# Shaping a nanobody against a DUF3572 family protein

The target is a DUF3572 family protein from a Rhodospirillaceae bacterium.

Target sequence: MKLARDRAEVLALQALAFIASDEDLLPRFLALTGMDVDGLRTAAGETGTLIAVMDFIMFDDTLVGRFAEFASLEPDVAGQIRFALAGPEVDPV

Starting nanobody, numbered sequentially along the chain: EVQLVESGGGLVQPGGSLRLSCAASGRTFSISVTGWFRQAPGKGRELVASINLGNGDTYYPDSVEGRFTISRDNAKRMVYLQMNSLRAEDTAVYYCAAATGPGGIFRLKYWGQGTQVTVSS

A model of the two together, with the target as the first chain:
């Protein structure tokens, strides 16, 4: 566990920007999370929203790779970000 | 505080159709997303459809895309799963589940008891 909490928050915001910049990903994110665009704008900095962002990225193996490329990071970074934000006690299911 | 009850399961031949219903009761106004999951024997639960109850946006995995349709009737507190072109691999217990927070289908709070769907000749 090498990733600091503040760094994880910055990277999760980058993950949100990645999702928001894609016409296909944003509607999919909203469909899975139940959020709307205004709610997302208001809640973007909240830990619960950022965890949901990382859960969405990790839900699809291709998104893990695409996000890593977008952020110029290693492919395993998404899991490290989620762990730093949520810790081991928060399971997706 | 929220109760979910599935119905509509049964035995159907390959290529057939079924429509599942999920009735919600209790304090349902806080539900933001409802999803359908299925669990075949010896496997984990997998998402087969979700719907944002606010705006109606839907998601389907590739395995059911084009065959399954989730829909809602917010006035009746119902969510439906129309399953067409059913295959033996669709055999499973189907659950509806709901979330109230920003985690959506990743942080489901309420689950139904499940309804069996069996696709067999």
């Amino acid at each position: 566990m090498k990733l600091a909490r503040d760094r994880a928050e910055v990277l999760a915001l980058q993950a949100l920007a990645f999702i928001a910049s894609d016409e296909d990903l944003l509607p999919r994110f909203l469909a899975l999370t139940g959020m709307d665009v205004d709610g997302l704008r208001t809640a973007a900095g909240e830990t619960g929203t950022l965890i949901a962002v990382m859960d969405f990225i990790m839900f699809d193996d291709t998104l893990v790779g695409r996000f890593a490329e977008f952020a110029s990071l290693e492919p395993d970074v998404a899991g490290q970000i989620r762990f730093a934000l949520a810790g081991p006690e928060v399971d997706p299911v | 505080e929220v109760q979910l009850v599935e119905s509509g399961g049964g035995l159907v031949q390959p290529g057939g159709s079924l429509r599942l219903s999920c009735a919600a009761s209790g304090r349902t106004f806080s539900i933001s997303v409802t999803g359908w999951f299925r669990q075949a024997p010896g496997k984990g639960r997998e998402l087969v459809a979700s719907i944002n109850l606010g705006n109606g946006d839907t998601y389907y995995p590739d395995s059911v895309e084009g065959r399954f349709t989730i829909s809602r009737d917010n006035a009746k507190r119902m969510v439906y799963l129309q399953m067409n072109s059913l295959r033996a691999e669709d055999t499973a217990v189907y659950y509806c589940a709901a979330a109230t927070g920003p985690g959506g289908i990743f942080r489901l709070k309420y689950w139904g008891q499940g309804t069996q769907v069996t696709v067999s000749s």

All structures and outcomes here are computed predictions about the interface, with no experiment behind them.

## CDR2 and the target's helices

What happens when the nanobody's Tyr59, in the CDR2 loop, is mutated to Gln? The modelled interface deteriorates sharply. In the starting design, Tyr59 rests against the target's Arg28, Leu32 and Phe59, all in helices. With glutamine there is no reliable model of the complex, so its contacts are unknown, but a flexible polar chain is probably a poor substitute for a broad ring on this surface. The starting design remains the template, the best design so far and the one that receives further mutations.

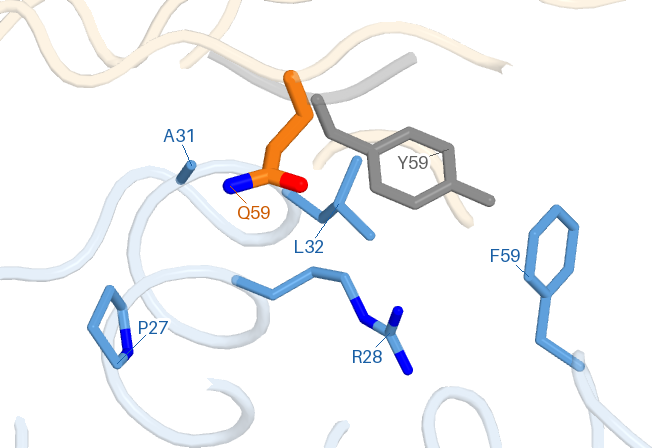
Tyr59 to Gln, with the old side chain in gray, the new one in orange, and target residues including Arg28, Leu32 and Phe59 in blue. Throughout, dashed lines are the polar contacts of just the one model drawn; a bond that most other predictions lack is treated as absent in the text.

## The CDR1 and CDR3 loops

How does the nanobody respond to Phe29 to Ser in CDR1 together with Gly101 to Thr in CDR3? The modelled interface improves, and both mutations enter the template. Binder position 29 has no consistent contact with the target before or after. Gly101 only grazes the target's Thr33, whereas threonine lies against the target's loop residues Gly34 and Met35. The binder's Val33 also gains contact with target Thr33, and its Pro102 with target Thr49. Thr101 may fill a gap and steady CDR3, although neither mutation is tested alone.

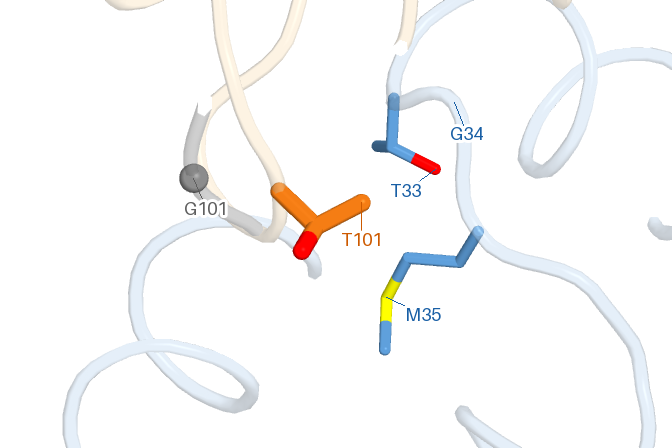
Gly101 to Thr beside the target's Thr33, Gly34 and Met35.

What does Phe106 to Tyr do in CDR3? It is predicted to be strongly deleterious, and the template keeps phenylalanine. That ring sits among the target's Leu32, Asp55, Phe56 and Phe59, a mostly hydrophobic patch. Tyrosine adds only a hydroxyl, yet the nanobody can no longer be placed with confidence. The site may lack either room for that group or a hydrogen bond partner to offset its burial.

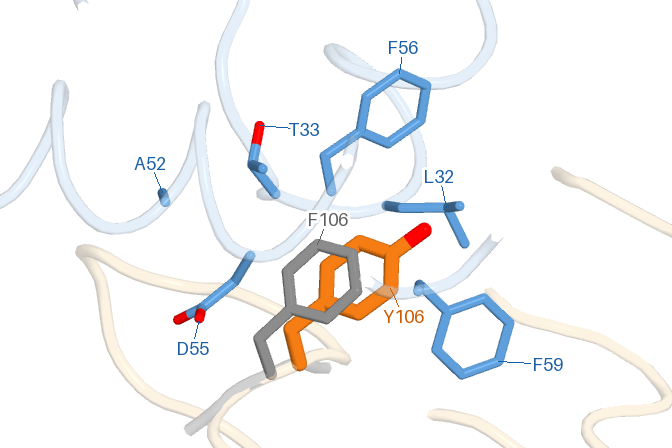
Phe106 to Tyr among the target's Leu32, Asp55, Phe56 and Phe59.

And Pro102 to Phe, in the same loop? The modelled interface deteriorates greatly, so proline stays. In the template it nestles against the target's Met35, Gly48 and Thr49, while the mutant has no dependable bound arrangement. Proline is compact and restricts the backbone, and a large aromatic residue gives up both properties.

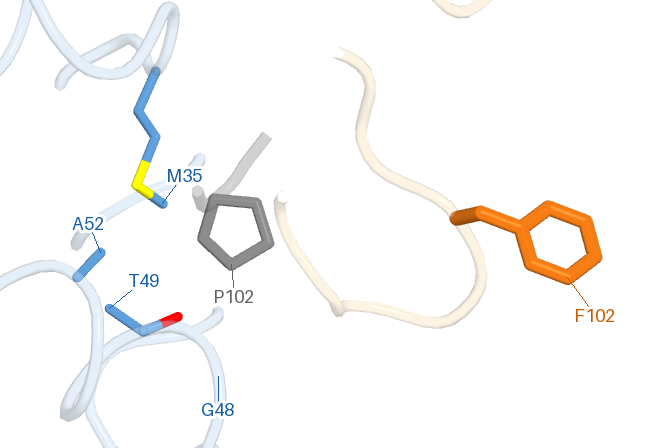
Pro102 to Phe, overlaid on the template's pose near the target's Met35, Gly48 and Thr49.

How does a smaller, charged replacement, Pro102 to Asp, compare with the template? This mutation is also predicted to be highly deleterious and is dropped. No trustworthy complex shows what becomes of proline's contacts with the target's Met35, Gly48 and Thr49. None of those residues offers a positive charge, so burying a carboxylate there would probably be costly, on top of losing proline's rigidity.

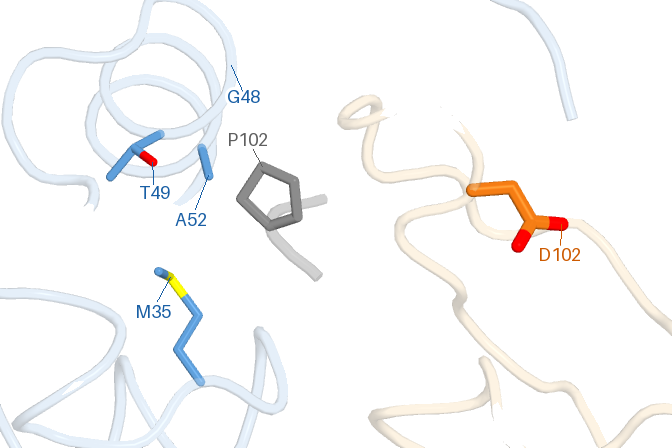
Pro102 to Asp, laid onto the template's pose beside the target's Met35, Gly48 and Thr49.

What follows from pairing Ser32 to Asp with Val33 to Leu in CDR1? The modelled interface deteriorates severely, and neither is kept. The binder's Ser32 normally meets target Gly34, and its Val33 meets target Thr33. The double mutant's placement is uncertain. Added charge or added bulk could disturb this close approach, but the design cannot separate the two.

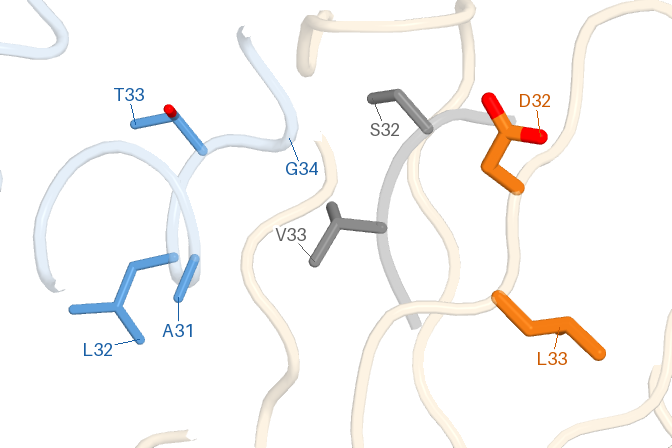
Ser32 to Asp and Val33 to Leu, superimposed on the template's pose by the target's Thr33 and Gly34.

What is the effect of adding one methyl group to CDR3, through Gly104 to Ala? The mutation is predicted to be very deleterious, leaving the template unchanged. Gly104 merely brushes the target's Leu32 and Thr33, and the alanine design yields no convincing complex. Such faint contacts do not explain the result. The loop may need a backbone shape that glycine adopts more easily.

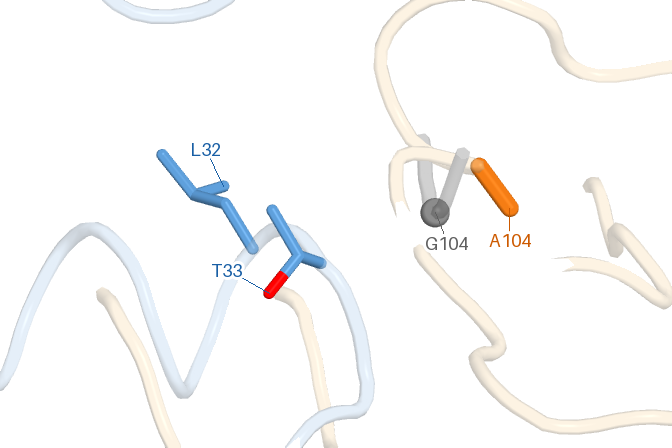
Gly104 to Ala next to the target's Leu32 and Thr33.

Where does Pro102 to Tyr lead? The modelled interface deteriorates steeply, and proline is retained. Its fit against the target's Met35, Gly48 and Thr49 gives way to an uncertain pose. Aromatic and acidic replacements fare alike here, which suggests that the shared problem is the loss of proline's compact, constrained ring.

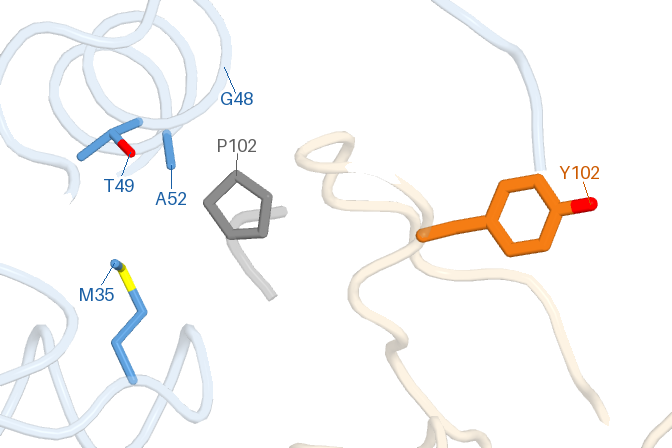
Pro102 to Tyr, placed on the template's pose with the target's Met35, Gly48 and Thr49.

Back in CDR1, how does Val33 to Met fare? It is predicted to be deleterious, though less drastically than the other losses so far, and is set aside. Valine leans on the target's Thr33, whereas methionine contacts the target's Gly34 instead. A short, branched side chain seems to fit this spot better than a long, flexible one.

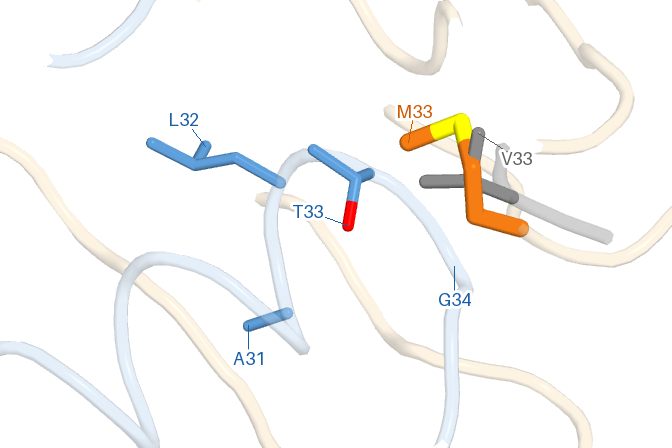
Val33 to Met alongside the target's Leu32, Thr33 and Gly34.

## CDR2 along target residues 27 to 35

What if the binder gains a positive charge through Tyr59 to Lys? The modelled interface deteriorates by a wide margin, so tyrosine stays. Its ring spans the target's Arg28, Leu32 and Phe59, while the lysine design cannot be positioned reliably. Like glutamine, lysine lacks a flat aromatic face, and its charge may also be unwelcome beside the target's arginine.

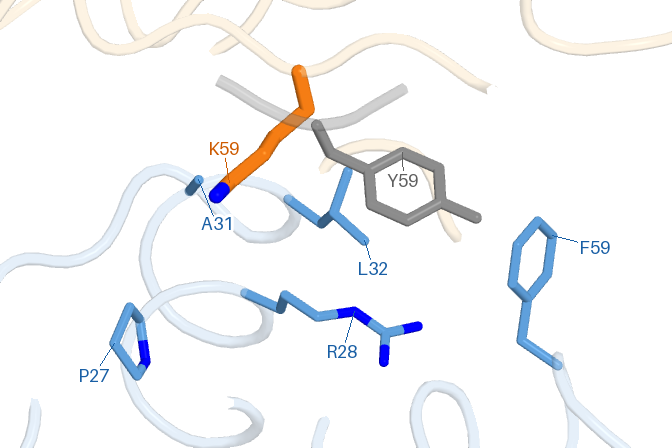
Tyr59 to Lys near the target's Arg28, Leu32 and Phe59.

What comes of removing a negative charge nearby, with Asp57 to Leu? This is predicted to be beneficial, and Leu57 joins Ser29 and Thr101 in the template. Aspartate contacts only the target's Ala31. Leucine keeps that contact and extends to the target's Pro27 and Leu30. This stretch of helix is nonpolar, so a hydrophobic side chain plausibly covers it without the cost of stripping water from a charge.

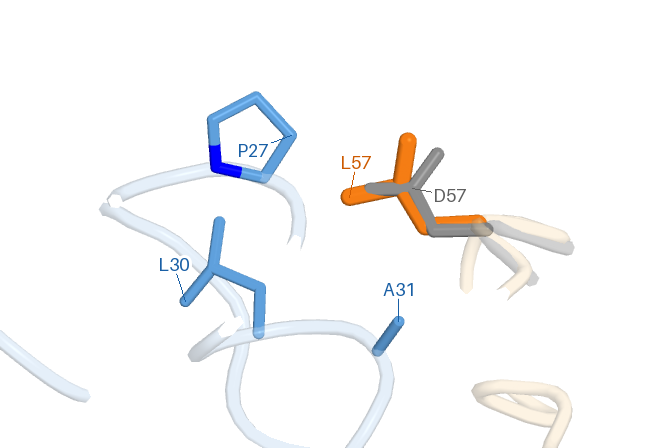
Asp57 to Leu against the target's Pro27, Leu30 and Ala31.

## The loops around target Leu32 and Met35

How do Asn52 to Ser in CDR2 and Pro102 to Ser in CDR3 behave together? The pair is predicted to be strongly deleterious and is not carried forward. In the template, Asn52 forms hydrogen bonds to the backbone of target Leu30 and Met35 and touches target Gly34, while Pro102 meets target Met35, Gly48 and Thr49. The mutant has no well-defined binding mode. Serine may be too short to make asparagine's bonds, but other replacements of Pro102 are damaging on their own, so the blame cannot be assigned.

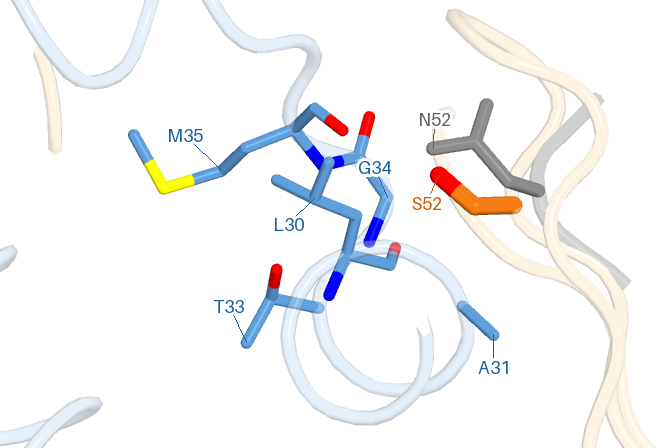
Asn52 to Ser, overlaid on the template's pose by the target's Leu30, Gly34 and Met35.

What does Gly104 to Ala do now that the template carries Leu57? Once more the modelled interface deteriorates sharply, and glycine stays. This time the contacts can be compared: alanine skims the target's Leu32 and Thr33 just as glycine does. The losses lie elsewhere, as the binder's Ser32 and Thr101 lose contact with target Gly34, and its Val33 with target Thr33. A small change in CDR3 may therefore alter how both it and CDR1 sit on the target.

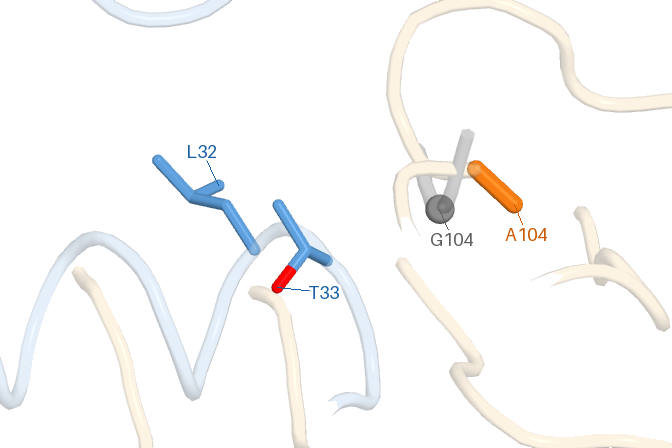
Gly104 to Ala with the target's Leu32 and Thr33.

What about two CDR2 mutations at once, Ile51 to Pro and Tyr59 to Leu? Together they are predicted to be highly deleterious, and both are discarded. Ile51 makes only glancing contact with target Ala31, while Tyr59 covers target Arg28, Leu32 and Phe59. No credible bound structure emerges for the mutant. Proline could distort the backbone next to the binder's Asn52, leucine could be an inadequate substitute for the ring, or both.

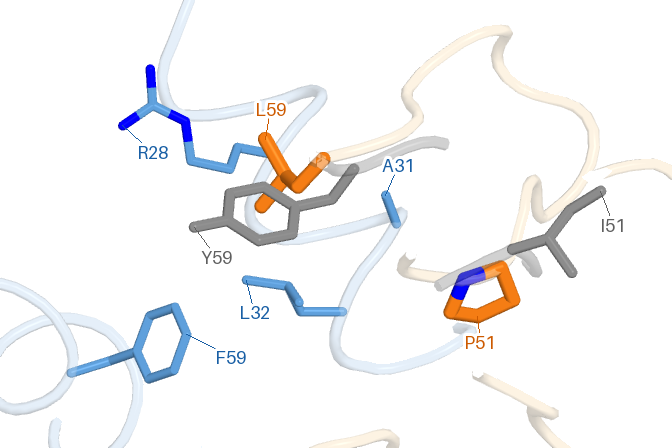
Ile51 to Pro and Tyr59 to Leu, laid onto the template's pose near the target's Arg28, Ala31, Leu32 and Phe59.

How does a design combining Ser32 to Thr in CDR1 with Ile105 to His in CDR3 turn out? Its modelled interface deteriorates greatly, and the template stands. The binder's Ser32 lies against target Gly34, and its Ile105 both presses on target Leu32 and shares a backbone-to-backbone hydrogen bond with it. The new design's pose is too uncertain to interpret. Histidine could in principle keep that bond, so poorer hydrophobic packing or crowding by threonine's methyl group may be responsible.

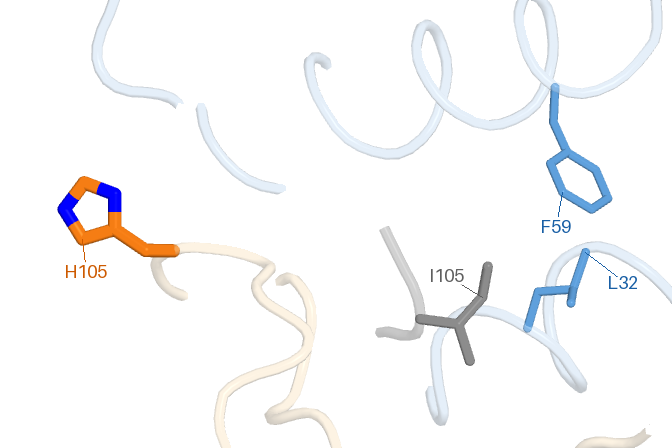
Ile105 to His beside the target's Leu32 and Phe59.

What happens with larger side chains in CDR2, from Leu57 to Tyr and Tyr59 to Trp? The combination is predicted to be about neutral, so the template keeps Leu57 and Tyr59. Tyr57 touches the same target residues as leucine, namely Pro27, Leu30 and Ala31, and Trp59 preserves the contacts with target Arg28, Leu32 and Phe59. At least as a pair, these positions appear to accept extra bulk as long as the same surface stays covered.

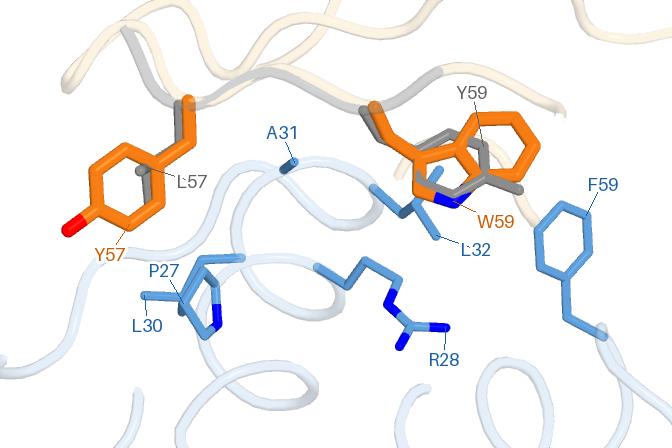
Leu57 to Tyr and Tyr59 to Trp with the target's Pro27, Arg28, Leu30, Ala31, Leu32 and Phe59.

## The whole interface

The best design carries Phe29 to Ser, Asp57 to Leu and Gly101 to Thr. Its modelled interface improves greatly on that of the starting nanobody and is predicted with confidence.

Final sequence: EVQLVESGGGLVQPGGSLRLSCAASGRTSSISVTGWFRQAPGKGRELVASINLGNGLTYYPDSVEGRFTISRDNAKRMVYLQMNSLRAEDTAVYYCAAATTPGGIFRLKYWGQGTQVTVSS

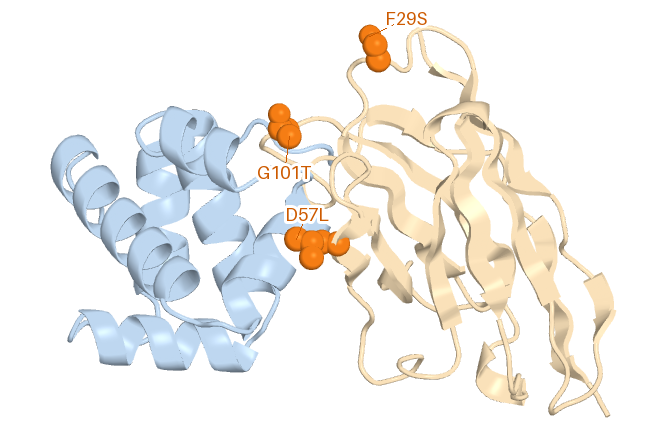
The final complex, with the target in pale blue, the nanobody in pale orange, and its mutated side chains Ser29, Leu57 and Thr101 as orange spheres.

The predictions favor hydrophobic cover for the target's helices, especially around its Leu32 and Phe59. On the binder, that means phenylalanine at 106, isoleucine at 105, an aromatic ring at 59 and a sizeable uncharged residue such as leucine at 57. The framework's Leu47 also touches target Phe59.

Around the target's Thr33, Gly34 and Met35, they favor compact binder residues: Ser32, Val33, Thr101 and Pro102, with Gly104 apparently preserving the shape of CDR3. The modelled hydrogen bonds go to the target's backbone, from the binder's Asn52 to Leu30 and Met35, from its Ser50 to Ala31, and from its Ile105 to Leu32.

The binder changes predicted to be worth avoiding are flexible polar or charged chains at 59, a hydroxyl on the ring at 106, methionine at 33, and replacement of Pro102 or Gly104.